User: A phenylalanine juts from a helix of my target, amid the site an antibody Fv is meant to cover. The target is the azaphilone pigments biosynthesis cluster protein L N-terminal domain-containing protein from leotiomyceta.

Target sequence: MAEPVGLASGLLALATFALQSSITLYSTVQSFRDRPKRVRDLIDELEALSGVLGPLTETVSAVHTVDLSALDRPLLRCGHACAEFNQELMKCVSQSGGGLGRPFGGWAKLKYMGDDIDGFRRLLSGYKSTITIALTDANLRVCSATAETI

Starting Fv: VH: EVQLVESGGGLVQPGRSLRLSCTASGFTFSDAFMSWVRQAPGKGLEWVAEIIRLEYEDHTEYAESVKGRFTISRDDSKSIVYLQMNSLRTEDTALYYCTRRRLSKRLPSGLYALYMDVWGKGTTVTVSS VL: DIQMTQSPSSVSASVGDRVTITCRASQSISILLNWYQQKPGKAPKLLIYAADYLRSGVPSRFSGSGSGTDFTLTISSLQPEDFASYFCQQSLVPPRTFGGGTKVEME

Backbone model:
């Protein structure tokens, strides 16, 4: 008989915030007509991140037997990173005269916390790895608890 | 049953303040993303503000027309969302709806949608001399 | 801000008619477009999310389509309960702007 860990009420909100922030950034980046390799790499990373965050929201909703509170800070930071990077991207577009003609060469000016776009992508990859490990561990614990109940 | 009940509307003069409340029931409030949407008489819908309770902070967003004058907040222990409206103008006259936003399940495209699935009946704010 | 241009602003129609409402975004919003129905004196209700996904319990005569900037809501055979106002909304970024609305009225 596995005791519920309790409702992960803040965790679901955090996971949803991170997911929404990553989707927003993904859609903004995809709006550019010209996408050099580092932009395409960022798009690929954002797709992969959403592929981890989505299932996380489902696991948090369904599983109360595993403590996932260690994800609170990674999720918060991931969501803020995506949102803040999107804001920096939008500033770059605004300064260049905006619209569908979004700056092709503005990618070199784009920074987040002193990191260029490749550094930002690696930051997201780190969050994705942390979340993936925690989600895999949670799924293994759920499977073990179910087997013992049956 | 899921329910949102707004209150606190009324008649006020321009420049004054009013605080709206939205009491939620029938769902886990701490998981919910909450918003305010308004509708001027005979007009369309206008998004006003949204709030997400993150563990150590609230994430809030505002329409440009209300930024700096309105403040959205929430008290999760009471399941209440507030909208503090300062420096009210005649153009703030509207029916104010409280809404809950939900995340869809994963779509075949791999995306997730965010939508307002529950609305209150609204509370009327009239700003006139 | 992303502007949402909805047309027509009103349409007079009879029961059984096909009604089409369009919504255009000033920049791409992918598929992140919702449709709401509002009957007179009532709060809005969600009909469609993510451009073409019907909310559970919404009749199949309602359908949505589109992506990017151009979206449509179609009522294939108008029923008496469908006389209402309809609003699109982009959900990509704040402000989560609504279209101006379309009032569907009895002929």
């Amino acid at each position: 008989m596995a005791e519920p860990v309790g409702l992960a009420s803040g965790l679901l909100a955090l996971a949803t915030f991170a997911l929404q922030s990553s989707i927003t950034l993904y859609s903004t980046v995809q709006s550019f007509r010209d996408r050099p390799k580092r932009v395409r790499d960022l798009i690929d990373e954002l797709e992969a991140l959403s592929g981890v965050l989505g299932p996380l929201t489902e696991t948090v909703s369904a599983v109360h037997t595993v403590d996932l509170s260690a994800l609170d800070r990674p999720l918060l930071r991931c969501g803020h990173a995506c949102a803040e990077f999107n804001q920096e991207l939008m500033k770059c577009v605004s300064q260049s005269g905006g619209g569908l003609g979004r700056p092709f060469g503005g990618w070199a000016k784009l920074k987040y916390m002193g990191d260029d776009i490749d550094g930002f992508r690696r930051l997201l990859s780190g969050y994705k790895s942390t979340i993936t490990i925690a989600l895999t561990d949670a799924n293994l614990r759920v499977c073990s608890a179910t087997a013992e109940t049956i | 049953e899921v329910q949102l009940v707004e209150s606190g509307g009324g008649l006020v003069q321009p420049g004054r303040s009013l605080r709206l409340s939205c009491t939620a029931s029938g769902f886990t409030f701490s998981d919910a993303f909450m918003s305010w949407v308004r509708q001027a008489p005979g007009k369309g819908l206008e998004w006003v503000a949204e709030i997400i309770r993150l563990e150590y902070e609230d994430h809030t967003e505002y329409a440009e027309s209300v930024k700096g004058r309105f403040t959205i907040s929430r008290d999760d222990s009471k399941s209440i969302v507030y909208l503090q409206m300062n420096s009210l103008r005649t153009e703030d006259t509207a029916l104010y709806y409280c809404t809950r936003r939900r995340l869809s399940k994963r779509l075949p495209s791999g995306l997730y949608a965010l939508y307002m699935d529950v609305w209150g009946k609204g509370t009327t704010v009239t700003v006139s001399s | 801000d992303i502007q949402m241009t909805q047309s027509p602003s009103s349409v007079s129609a009879s029961v059984g008619d096909r009604v089409t409402i369009t919504c255009r975004a000033s920049q791409s919003i992918s598929i992140l477009l919702n449709w709401y129905q509002q009957k007179p004196g009532k709060a809005p209700k969600l009909l469609i999310y993510a451009a073409d996904y019907l909310r559970s319990g919404v009749p199949s005569r309602f359908s949505g389509s589109g992506s990017g900037t151009d979206f449509t809501l179609t009522i294939s055979s108008l029923q008496p309960e469908d006389f209402a106002s309809y609003f699109c909304q982009q959900s990509l970024v704040p402000p989560r702007t609504f279209g101006g609305g379309t009032k569907v009225e009895m002929e």

Expert: That is target F17, which lies against heavy-chain L54 and H59, numbering sequentially along each chain. All structures and outcomes here are computed, not measured.

User: Heavy-chain Y112, in CDR-H3, rests against target L19, I23 and G54. What does Y112E do?

Expert: The candidate ranks far lower, so the starting design remains the running best. No reliable pose emerges, leaving the new contacts unknown. Most likely, a charged glutamate is a poor substitute for a ring covering a nonpolar patch.

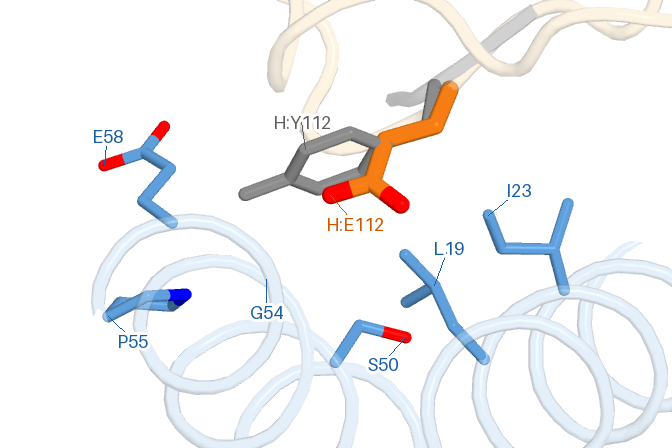
Heavy-chain Y112E laid onto the earlier pose, with the old side chain gray, the new one orange, and target residues including L19, I23 and G54 blue. Throughout, dashed lines are the polar contacts of just the one model drawn; some don't hold up in repeat predictions, and the text doesn't count them.

User: Heavy-chain S30, in CDR-H1, hydrogen bonds to target S9. How about S30R?

Expert: It ranks higher and becomes the running best. Arginine packs against S9 in place of the hydrogen bond, and light-chain Q27 gains contact with target L100. The longer side chain may offer more packing surface, though the distant contact could also contribute.

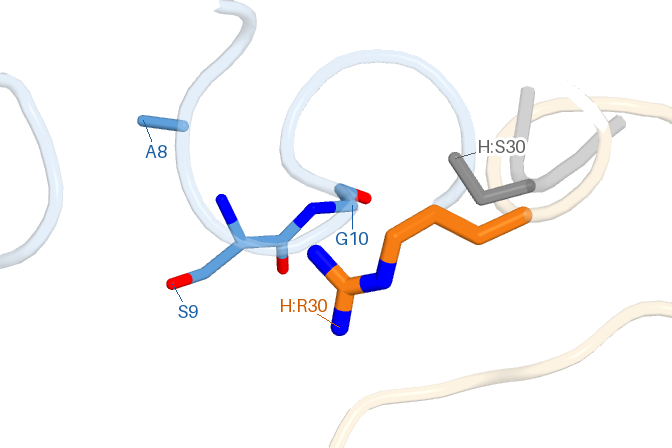
Heavy-chain S30R beside target A8, S9 and G10.

User: Heavy-chain L103, in CDR-H3, lies against target T16, L19 and T57. What happens with L103N?

Expert: This candidate ranks lower, so leucine stays. Asparagine only grazes T16 and T57, and a new backbone hydrogen bond from heavy-chain R106 to target E58 does not make up the difference. The spot probably needs leucine's nonpolar bulk.

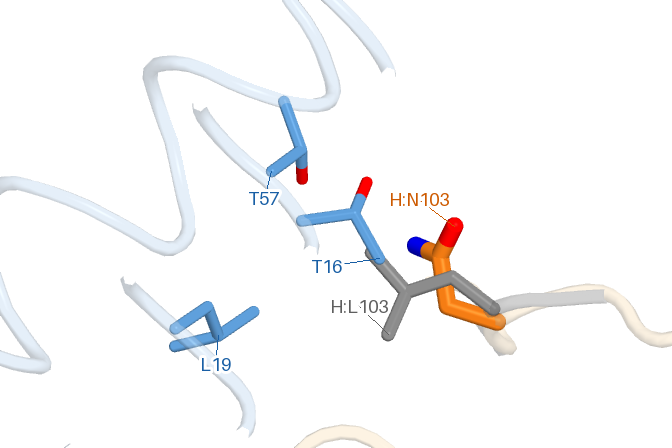
Heavy-chain L103N with target T16, L19 and T57.

User: Heavy-chain E55, in CDR-H2, sits against target D72, another acidic residue. And E55G?

Expert: The mutation ranks higher and joins heavy-chain S30R in the running best. Glycine just brushes target L14, while heavy-chain E57 gains packing against target L76. Relief of repulsion between two negative charges is the likely explanation.

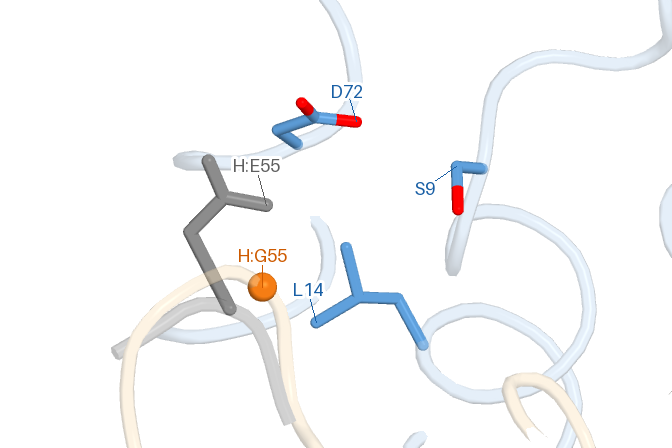
Heavy-chain E55G near target S9, L14 and D72.

User: Light-chain S30, in CDR-L1, lightly touches target S27. What comes of S30M?

Expert: The ranking hardly moves, and serine is kept. Methionine packs against target Y26 and S27. Elsewhere, heavy-chain L103 meets target T57, and light-chain L92 and V93 meet target S27 and T24, respectively. These added contacts bring no clear gain in predicted binding.

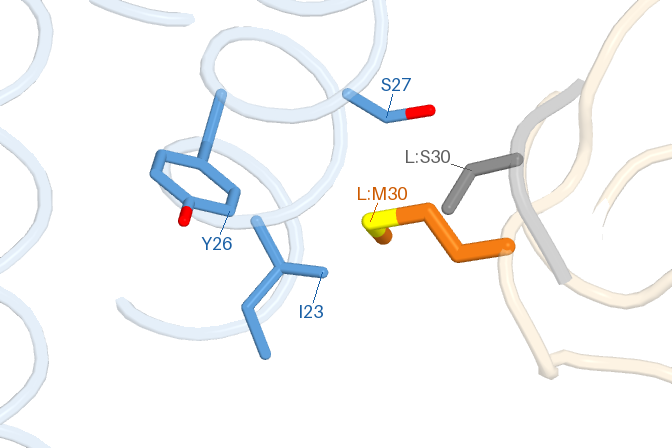
Light-chain S30M with target I23, Y26 and S27.

User: Light-chain Q27, also in CDR-L1, skims target M90 and V93. How does Q27I fare?

Expert: It ranks about level with the running best and is not carried forward. Isoleucine settles against M90, but this contact may be too peripheral to matter.

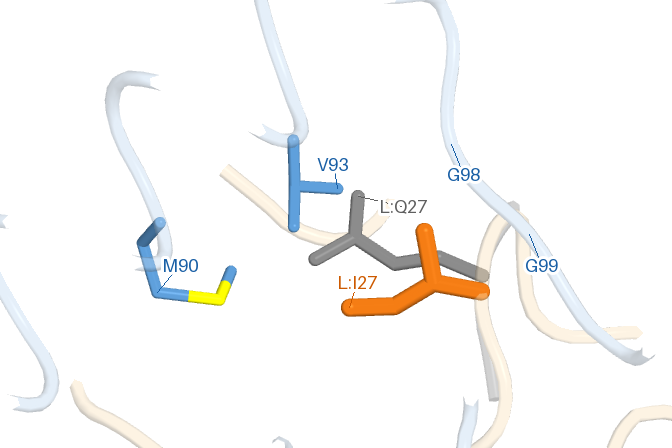
Light-chain Q27I near target M90 and V93.

User: Heavy-chain R101, in CDR-H3, makes slight contact with target Q20. What about R101T?

Expert: There is little change in rank, so arginine remains. Threonine has no stable contact with the target. Heavy-chain F33 loses its packing against target A13 and T16, while heavy-chain I52 picks up A13, heavy-chain L103 reaches target T57, and light-chain V93 reaches target T24. The gains and losses may cancel.

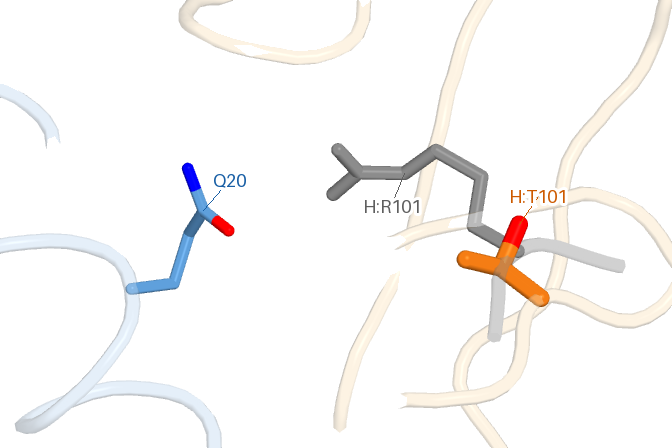
Heavy-chain R101T with target Q20.

User: Back at light-chain Q27, with its faint contacts to target M90 and V93, what does Q27Y do?

Expert: This candidate ranks about the same, and glutamine stays. Tyrosine leans on target V93. Since neither isoleucine nor tyrosine shifts the ranking, the position seems to contribute little.

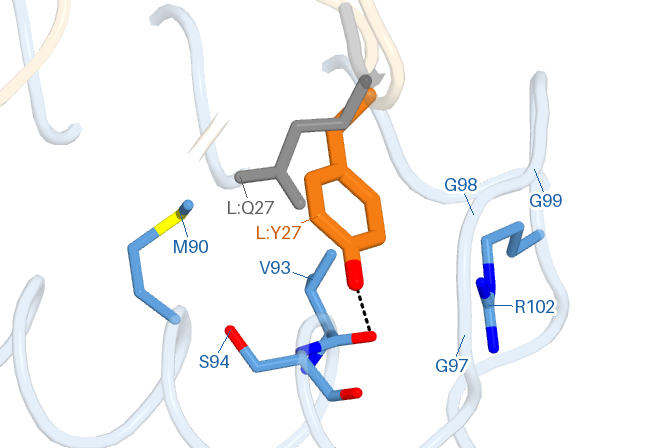
Light-chain Q27Y among target residues including M90, V93 and S94.

User: Light-chain R96, in CDR-L3, grazes target Q20. What is the result of R96F?

Expert: It ranks higher and is carried into the running best. Phenylalanine still only grazes Q20, but heavy-chain R101 now hydrogen bonds to that residue, and heavy-chain L103 packs against target T57. The benefit looks indirect: removing a nearby positive charge may help CDR-H3 settle.

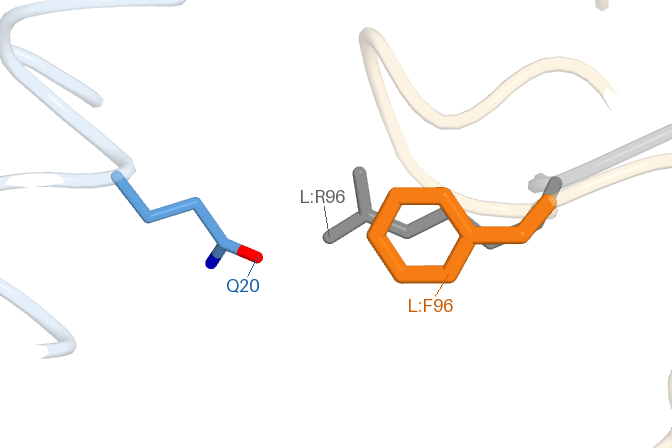
Light-chain R96F beside target Q20.

User: Heavy-chain F33, in CDR-H1, covers target A13, T16 and F17. How does F33E compare?

Expert: Far lower is where it ranks, so the running best stands. Glutamate hydrogen bonds to target Q20, but heavy-chain R101 loses its own bond there. Heavy-chain L103 also loses target T57, and heavy-chain Y112 loses a hydrogen bond to target E58. Trading the ring for a charge probably uncovers a nonpolar patch and unsettles CDR-H3.

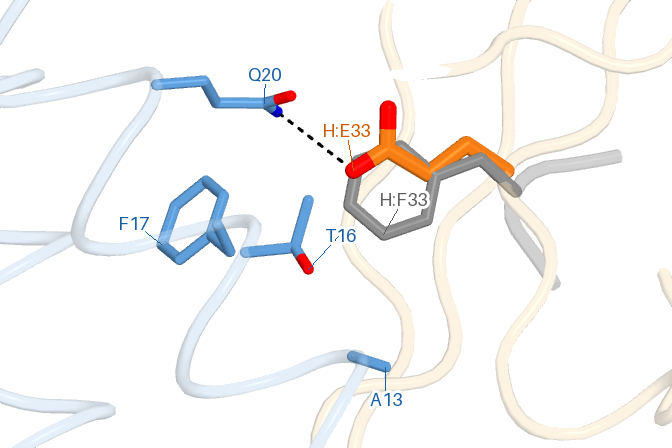
Heavy-chain F33E with target A13, T16, F17 and Q20.

User: Light-chain L92, in CDR-L3, packs against target T24 and makes a backbone hydrogen bond to it. And L92F?

Expert: The rank is essentially unchanged, and leucine is retained. Phenylalanine keeps both interactions and also reaches target S27, T28 and M90. Perhaps the hold on T24, which both residues provide, matters more than the extra surface.

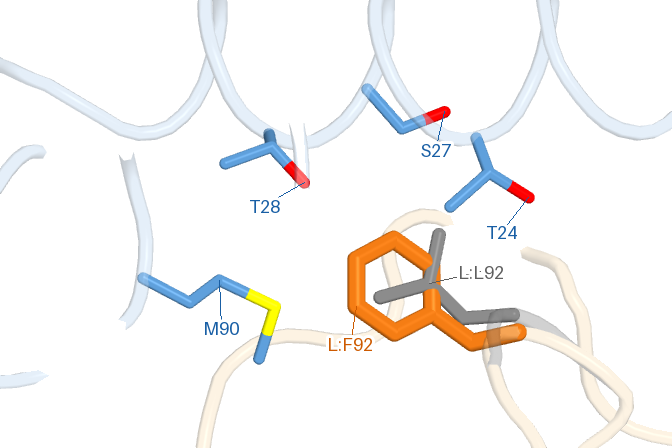
Light-chain L92F with target T24, S27, T28 and M90.

User: Heavy-chain E57, in CDR-H2, touches target L76 and hydrogen bonds to target H80. What follows from E57I?

Expert: The two designs rank about equally, so glutamate stays. Isoleucine keeps the L76 contact without the bond to H80. Either that bond is worth little or nonpolar packing compensates for it.

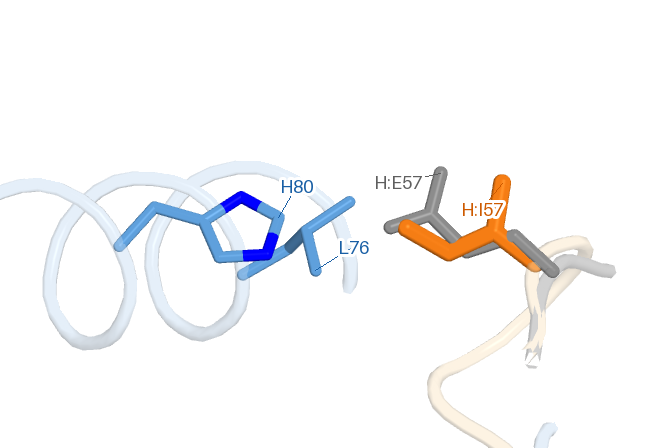
Heavy-chain E57I beside target L76 and H80.

User: Returning to heavy-chain F33, over target A13, T16 and F17, what about F33I?

Expert: The candidate ranks lower and is set aside. Isoleucine makes only glancing contact with target T16 and Q20. Together with the glutamate result, this suggests that being nonpolar is not enough, and that the ring's reach and flat shape matter.

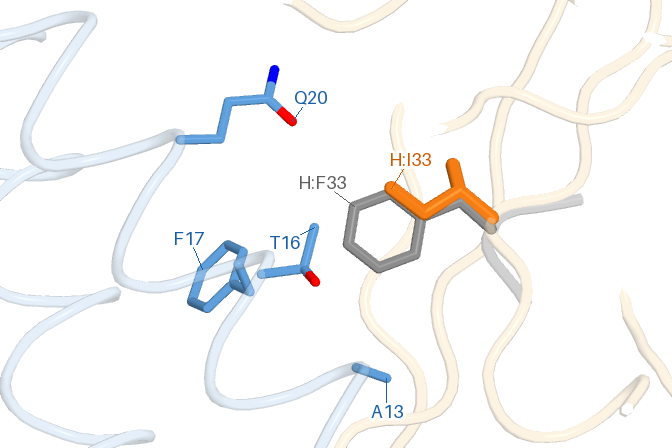
Heavy-chain F33I with target A13, T16, F17 and Q20.

User: Light-chain V93, in CDR-L3, brushes target T24 and N86. What does V93T do?

Expert: It leaves the ranking about where it is, and valine is kept. Threonine brushes the same residues, plausibly because its shape is so similar and the contact so loose.

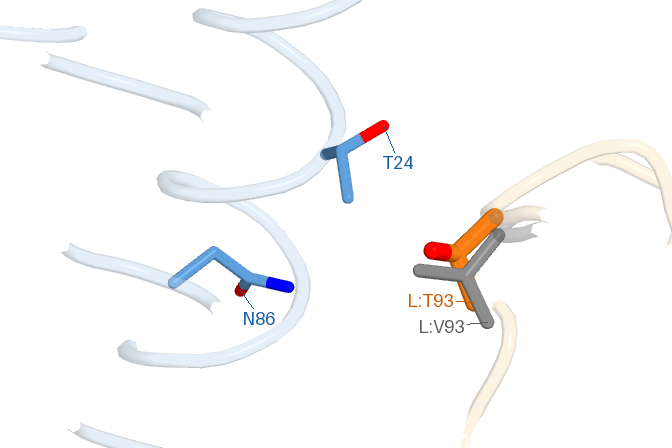
Light-chain V93T near target T24 and N86.

User: Which design comes out best overall?

Expert: The one carrying heavy-chain S30R, heavy-chain E55G and light-chain R96F. It ranks far higher than the start, and its interface is predicted with confidence.

Its sequence: VH: EVQLVESGGGLVQPGRSLRLSCTASGFTFRDAFMSWVRQAPGKGLEWVAEIIRLGYEDHTEYAESVKGRFTISRDDSKSIVYLQMNSLRTEDTALYYCTRRRLSKRLPSGLYALYMDVWGKGTTVTVSS VL: DIQMTQSPSSVSASVGDRVTITCRASQSISILLNWYQQKPGKAPKLLIYAADYLRSGVPSRFSGSGSGTDFTLTISSLQPEDFASYFCQQSLVPPFTFGGGTKVEME

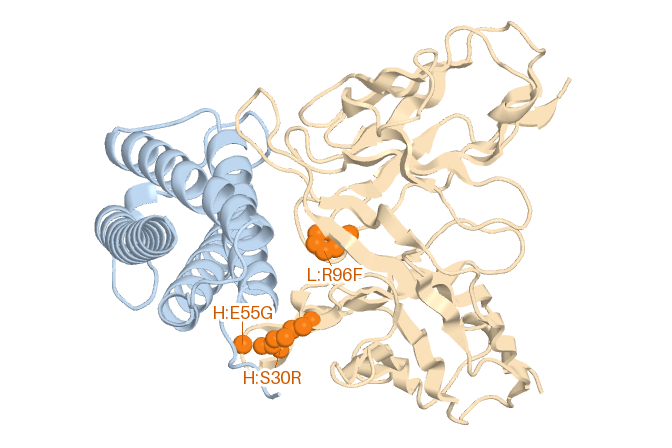
The whole final complex, with the target pale blue, the binder pale orange, and side chains that differ from the start as orange spheres.

User: So what does this target want from a binder?

Expert: The predictions favor nonpolar cover for its helical face, supplied mainly by the heavy chain. That means an aromatic ring at heavy-chain 33 over target A13, T16 and F17, tyrosine at heavy-chain 112 against target L19, I23 and G54, and leucine at heavy-chain 103 against target T16, L19 and T57. Heavy-chain L54 also packs against target L14, F17 and L76, though no mutation tests it.

Around that core, they favor arginine over serine at heavy-chain 30, glycine over glutamate at heavy-chain 55, and phenylalanine over arginine at light-chain 96. They disfavor acids in place of the core rings, a smaller branched side chain at heavy-chain 33, a polar one at heavy-chain 103 and, apparently, negative charge beside target D72. Extra packing from light-chain 27, 30 or 92 is tolerated but adds little to predicted binding.